The DUF86 domain-containing protein from Bacteroidota offers a site where acidic side chains lie among aromatic and aliphatic ones, across helices and a loop. A binder must cover the nonpolar surface while compensating the carboxylates for any water it displaces. The binder here is a nanobody, and both chains are numbered sequentially, without an antibody scheme. Every structure and binding effect described is a computational prediction, not a measurement.

Target sequence: MKPDIPTTKERLNHAISAIEKIQSFAKEYSLKKFIADEKTKSACLYQFAIISEATSHVDHDILEKYEYPWFKIRAFRNFILHEYHGIEMRIVWETIQDILPDLKTLLEKILVNEFRSNPL

Starting design: QVQLVETGGGLVQPGGSLRLSCTASGFTIGNFAMNWVRQAPGKGLEWLSGISGYASTTYYADSVKGRFTISRDNAKNTLYLQMNSLQPDDTAVYFCAKARPFASPRRGRLPDLDYWGQGTQVTVSS

The two are predicted to dock like this:
């Protein structure tokens, strides 16, 4: 019996949803509060792993149409886990604040452009 | 093949306005963080403003916040800097610059910028 494999569209939606969860978890946090909140950090790291996994399984020929350092997203889970145990949680925080909104917008653009789910 | 060409500089009186343009070739301007940086005579580089890639979030240095507005037109592959309430100490060469993907965090004054235009002179004097 073969396992169910998410479609490319489902993978994009999984990544977008994970970003939205991170943004919700960190809403109204400061860097200081984020560093002090082990539960919230752990929840965010789990969602980063989902982002990395989902994007790694999107068709390569689709991703190559869009200028973005996709290899950094695929590797970012491991980088974040390394920084989680070190003093560089500022990098994780800055990724949430600066990188994730841009990635979410790009993923939404890919979803619309490649999977035209109901043109107006 | 990446090229950035600034235009729109010139001489302007104190209190005046100017709009700088930066036309990009070799890449899609809306996909990358873009920045304006200036260099006054005899001084170092000063970061002024940035706009993020796909999300188009805008950022400003305190020295220009409220007076300058960064924007871009993706159809024309062009970045803009609208400069209002110009004063003599705004006199400088103004550069547009493309940030590296996953640019350094904005804790420093100058982001990690990999391509620069040649600059356009802005002179504010009576």
């Amino acid at each position: 019996m073969k396992p169910d494999i998410p479609t490319t569209k489902e993978r994009l939606n999984h990544a977008i949803s994970a970003i939205e969860k991170i943004q919700s978890f960190a809403k109204e946090y400061s860097l200081k509060k984020f560093i002090a909140d082990e539960k919230t950090k752990s929840a965010c790291l789990y969602q980063f792993a989902i982002i990395s996994e989902a994007t790694s399984h999107v068709d390569h020929d689709i991703l190559e149409k869009y200028e973005y350092p996709w290899f950094k997203i695929r590797a970012f889970r491991n980088f974040i886990l390394h920084e989680y145990h070190g003093i560089e949680m500022r990098i994780v925080w800055e990724t949430i604040q600066d990188i994730l909104p841009d990635l979410k917008t790009l993923l939404e653009k890919i979803l619309v452009n490649e999977f035209r789910s109901n043109p107006l | 093949q990446v090229q950035l060409v600034e235009t729109g500089g010139g001489l302007v009186q104190p209190g005046g306005s100017l709009r700088l343009s930066c036309t990009a070739s070799g890449f899609t301007i809306g996909n990358f963080a873009m920045n304006w940086v200036r260099q006054a005579p005899g001084k170092g580089l000063e970061w002024l403003s940035g706009i993020s890639g796909y999300a188009s979030t805008t950022y400003y240095a305190d020295s220009v916040k409220g007076r300058f507005t960064i924007s871009r037109d993706n159809a024309k592959n062009t970045l803009y800097l609208q400069m209002n309430s110009l004063q003599p100490d705004d006199t400088a060469v103004y550069f547009c610059a493309k940030a590296r993907p996953f640019a350094s965090p904005r804790r420093g004054r100058l982001p990690d910028l990999d391509y620069w235009g040649q600059g356009t002179q802005v002179t504010v004097s009576s």

Initially, the binder's CDR1 loop meets target Glu67, and its CDR2 backbone hydrogen-bonds to target Asp102. In CDR3, Phe102 rests against target Tyr68, Pro69, Lys72, Ile73 and Ile99. Each round alters the best design so far.

## Round 1: Tyr54Phe

Under Tyr54Phe, predicted affinity falls sharply. Binder Tyr54 lies against target Asp102, Thr105 and Leu106 and hydrogen-bonds to the Glu67 backbone. Phenylalanine keeps the ring, yet the binder can no longer be placed reliably, which suggests that the hydroxyl anchors this loop.

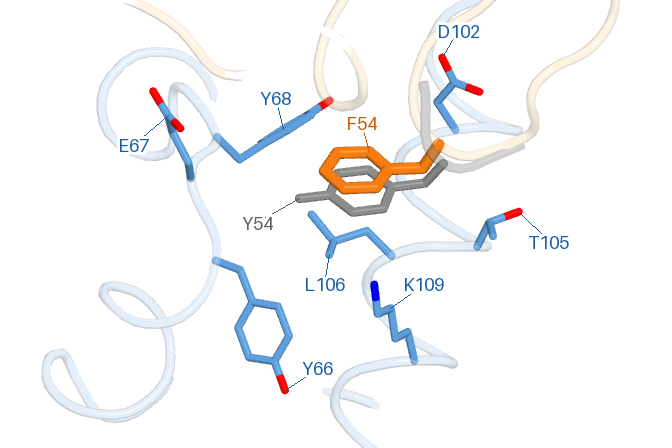
Tyr54Phe near target Glu67, Asp102, Thr105 and Leu106, with the old side chain gray, the new one orange and target residues blue. These views use one predicted model apiece and draw its polar contacts as dashes; the text goes by what most predictions agree on, which may be fewer bonds.

## Round 2: Ser52Leu

If Ser52Leu is made, binding is likely to be far poorer in the model. Binder Ser52 only grazes target Asp102, and with leucine no convincing complex forms. A branched hydrocarbon may crowd the carboxylate that CDR2 holds.

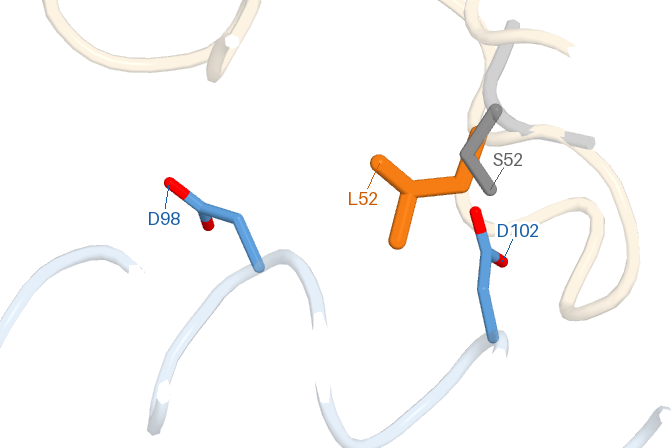
Ser52Leu beside target Asp98 and Asp102.

## Round 3: Gly53Thr + Arg107Ser

Introduced together, Gly53Thr + Arg107Ser produce a predicted loss in binding. Beforehand, binder Gly53 bonds through its backbone to target Asp102, while Arg107 in CDR3 has no lasting partner. Afterwards the binder's placement is uncertain. Threonine may distort CDR2, but this round cannot separate the swaps.

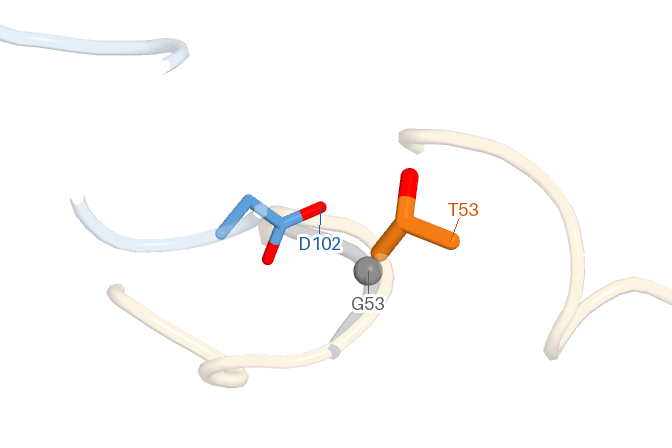
Gly53Thr beside target Asp102.

## Round 4: Asn31Ala

According to the model, Asn31Ala likely enhances binding, and the swap is carried forward. This CDR1 position gives up its hydrogen bond to target Glu67, which alanine merely brushes. Binder Thr28 now bonds to that glutamate through backbone and side chain, and binder Ser52 bonds to target Asp102. The smaller residue may let the loops settle into a better arrangement.

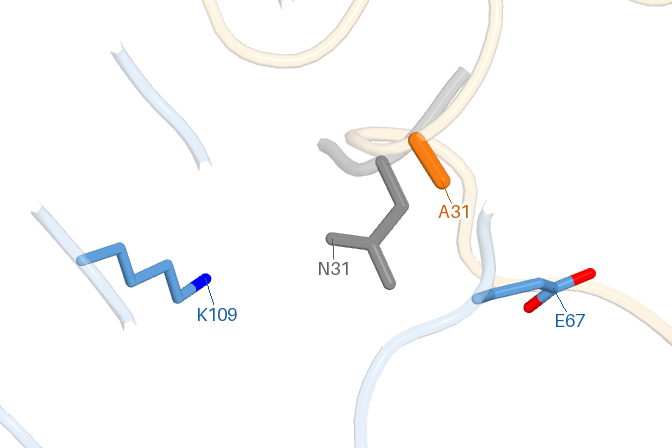
Asn31Ala near target Glu67 and Lys109.

## Round 5: Ser52Met

It would seem that Ser52Met leaves predicted affinity lower. The serine's hydrogen bond to target Asp102 gives way to glancing contact with Asp98, Ile99 and Asp102. Binder Phe102 also parts from target Tyr68, and binder Pro105 from target Asp98, so the longer side chain may disturb CDR3.

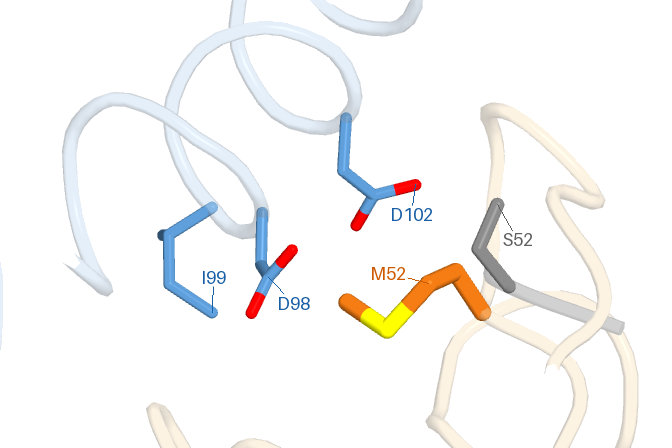
Ser52Met near target Asp98, Ile99 and Asp102.

## Round 6: Gly53Pro

Under Gly53Pro, computed affinity drops steeply. Glycine offers a backbone hydrogen bond to target Asp102, whereas the proline variant has no dependable position on the target. Proline lacks an amide hydrogen and, like threonine, restricts the backbone more than glycine does, so this turn may need glycine's freedom.

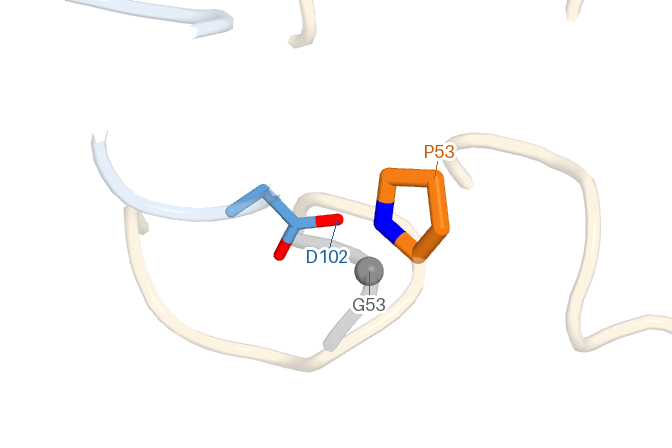
Gly53Pro beside target Asp102.

## Round 7: Ser52Gly

With Ser52Gly, binding is expected to be poorer. Target Asp102 loses its hydrogen bonds to both the serine and the binder's Gly53 backbone, although binder Arg107 gains contact with target Glu94. Since larger and smaller replacements both fare worse, serine probably supports the loop without crowding it.

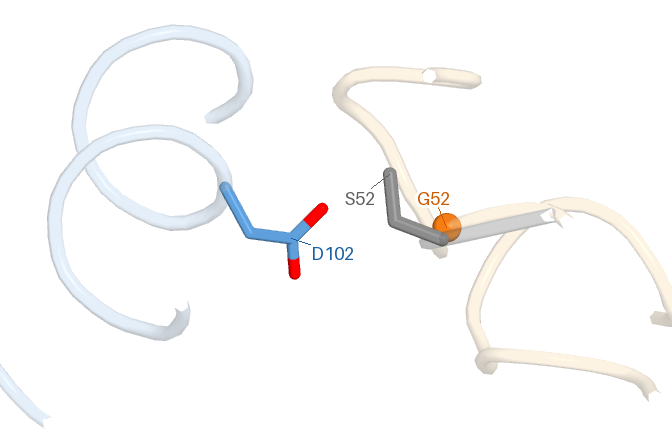
Ser52Gly beside target Asp102.

## Round 8: Pro101Asn

Introduced into the best design so far, Pro101Asn produces a modelled loss in binding. The binder's proline sits against target Pro69, while asparagine finds no stable partner. Binder Ser52, Ala55 and Pro105 lose contacts too, and new ones from binder Arg107 to target Glu94 and Asp98 do not compensate. The ring plausibly supplies both nonpolar contact and stiffness in CDR3.

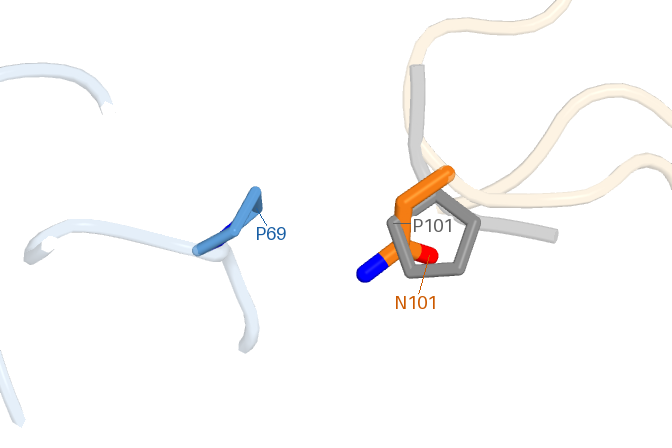
Binder Pro101Asn beside target Pro69.

## Round 9: Ala31Tyr + Arg107Lys

The model indicates that Ala31Tyr + Arg107Lys likely diminishes binding greatly. The alanine only skims target Glu67 and the arginine has no fixed partner, yet no credible complex survives their replacement. Tyrosine may be too bulky for CDR1, though neither swap is tested alone.

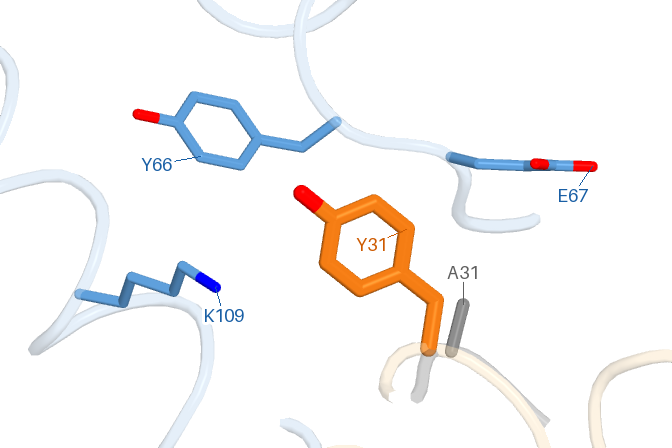
Ala31Tyr near target Tyr66, Glu67 and Lys109.

## Round 10: Arg107Ser

Arg107Ser appears to leave predicted affinity about where it was, and is not kept. Neither residue engages the target steadily. Binder Ser52 loses its bond to target Asp102, and binder Ala55 its contact with target Pro101, at no evident cost. This points to Gly53Thr as the likelier liability in round 3, although the background differs.

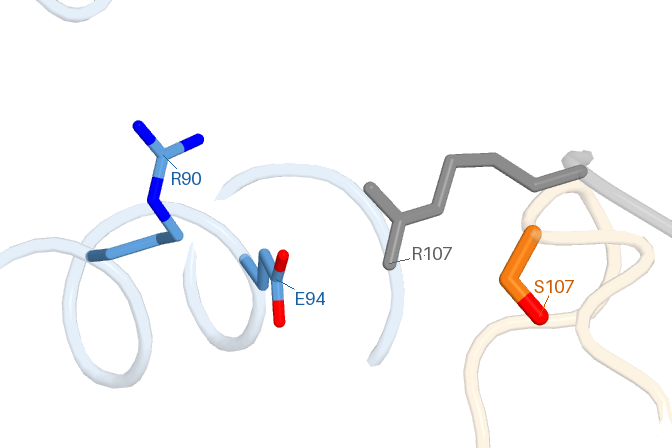
Arg107Ser near target Arg90 and Glu94.

## Round 11: Arg107Tyr

Under Arg107Tyr, predicted affinity rises sharply, and this becomes the best design so far. Where arginine has no persistent contact, tyrosine lies against target Glu94. A flat, fairly rigid ring may cover the glutamate's methylene groups better than a flexible arginine or a short serine can.

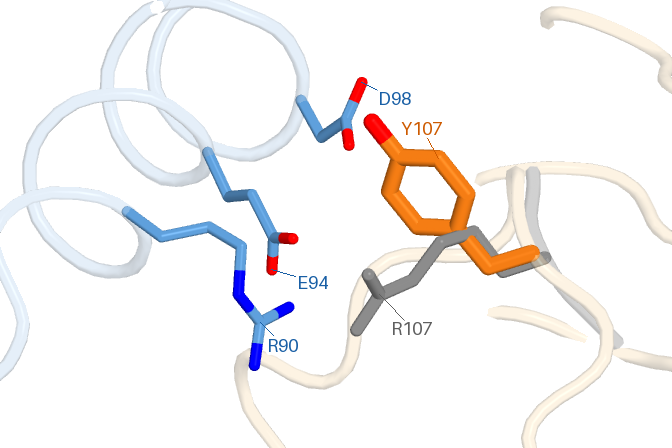
Arg107Tyr near target Arg90, Glu94 and Asp98.

## Round 12: Ser52Arg + Arg106Asn

If Ser52Arg + Arg106Asn is made, binding is expected to be much poorer. The swaps remove a serine that hydrogen-bonds to target Asp102 and an arginine that forms a salt bridge with target Asp98, leaving no trustworthy placement. Either could be responsible, and moving the positive charge to CDR2 evidently offers no rescue.

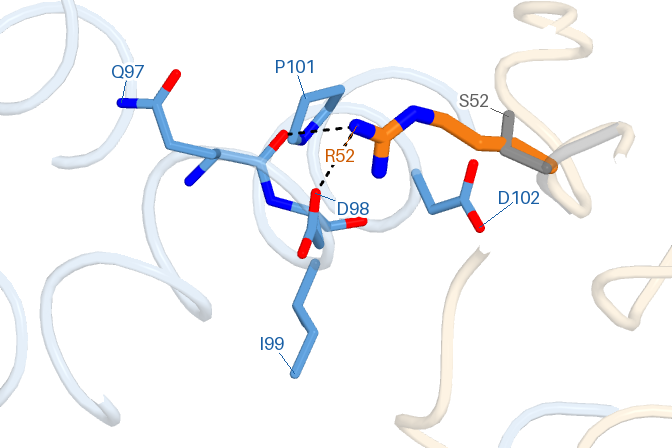
Ser52Arg near target Asp98, Ile99 and Asp102.

## Round 13: Phe32Asn + Ala103Lys

Together, Phe32Asn + Ala103Lys produce a computed gain in binding, and both are retained. At binder position 32, a ring resting on target Glu67 becomes an amide that hydrogen-bonds to it. Binder Lys103, like the alanine, scarcely reaches target Ile99, and binder Pro105 loses contact with target Asp98. The amide may suit the carboxylate and the lysine the acidic surroundings, but their contributions cannot be separated.

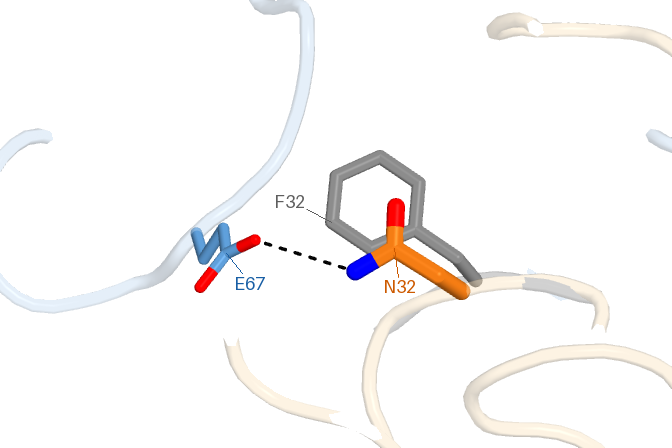
Phe32Asn beside target Glu67.

## Round 14: Thr57Asn

From what the model says, Thr57Asn likely weakens binding severely. Binder Thr57 has no regular contact with the target, yet the asparagine variant cannot be positioned with confidence. The contacts do not explain this result.

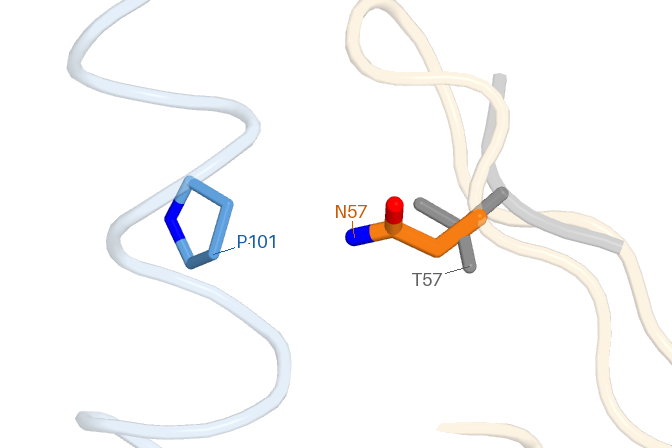
Thr57Asn near target Pro101.

## Round 15: Arg106Tyr + Tyr107Leu

It would seem that Arg106Tyr + Tyr107Leu leaves modelled affinity far lower. The salt bridge to target Asp98 and the close fit against Glu94 disappear, and the binder shifts. Both new residues graze target Ile91, with the leucine also brushing Glu94. Binder Ser104 releases target Asp98, and binder Pro101 leaves target Lys72, suggesting that the original pair helps seat much of CDR3.

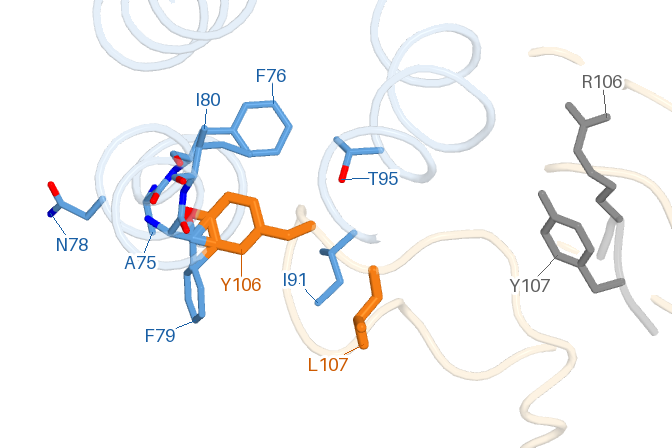
Arg106Tyr + Tyr107Leu near target Phe76, Phe79 and Ile91, with the old binder laid onto the new pose.

## Round 16: Arg106Asn

Under Arg106Asn alone, predicted affinity moves far downward. Arginine lies along target Asp98 and pairs with its charge, whereas the short, neutral asparagine holds nothing steadily. Reach and positive charge probably both matter, and this swap could suffice to explain round 12.

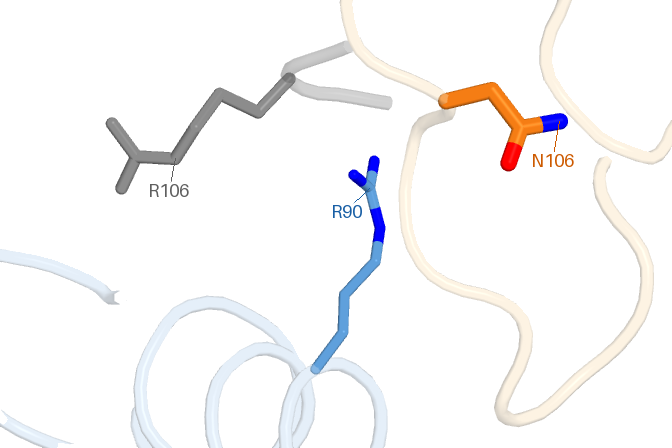
Arg106Asn near target Arg90, with the old binder laid onto the new pose.

## Round 17: Asp114Glu

With Asp114Glu, binding is predicted to be comparable, and the swap is not adopted. Neither residue makes lasting contact with the target, so lengthening this CDR3 side chain while keeping its charge presumably changes little.

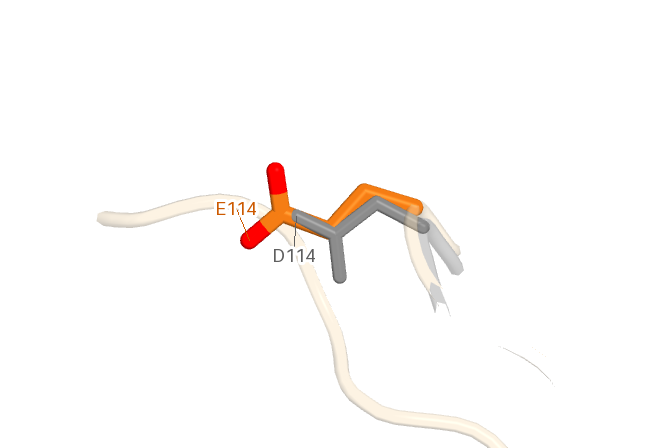
Asp114Glu, with no target residue close enough to be drawn.

## What the site favors

The best design overall carries Asn31Ala + Phe32Asn + Ala103Lys + Arg107Tyr. It is predicted to bind far better than the start, with a confidently modelled interface.

Final design: QVQLVETGGGLVQPGGSLRLSCTASGFTIGANAMNWVRQAPGKGLEWLSGISGYASTTYYADSVKGRFTISRDNAKNTLYLQMNSLQPDDTAVYFCAKARPFKSPRYGRLPDLDYWGQGTQVTVSS

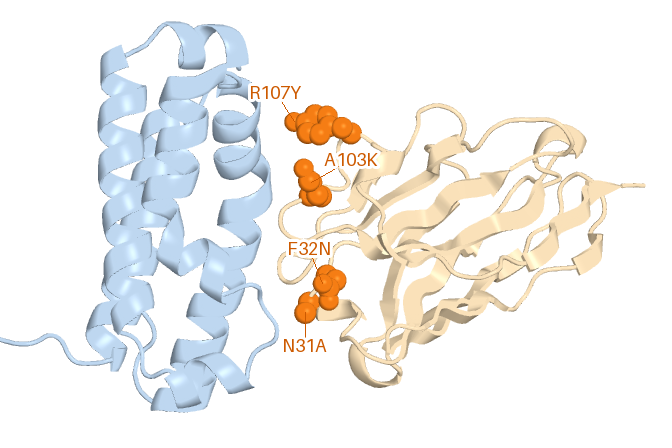
The final complex, with the target pale blue, the binder pale orange and side chains that differ from the start as orange spheres.

The predictions favor a nonpolar core surrounded by partners for the target's carboxylates. Binder Pro101 and Phe102 supply the core, between them covering target Tyr68, Pro69, Lys72, Ile73, Phe76 and Ile99. In CDR1, Thr28 and Asn32 hydrogen-bond to target Glu67, with a small alanine at position 31. In CDR2, the backbones of Gly53, Tyr54 and Ala55 hold target Asp102, and the model prefers serine at 52, glycine at 53 and a hydroxyl-bearing ring at 54.

In CDR3, it favors the long, cationic Arg106 at target Asp98 and the aromatic Tyr107 against target Glu94. Binder Ser104 adds a hydrogen bond to the former and Arg109 a salt bridge to the latter, though these residues, like binder Thr28 and Phe102, are never varied.

The predictions argue against resizing binder Ser52, constraining Gly53, removing the Tyr54 hydroxyl, or replacing Pro101 or Arg106, and more tentatively against bulk at position 31. They also disfavor asparagine in place of binder Thr57, so a residue without target contacts is not necessarily free to change.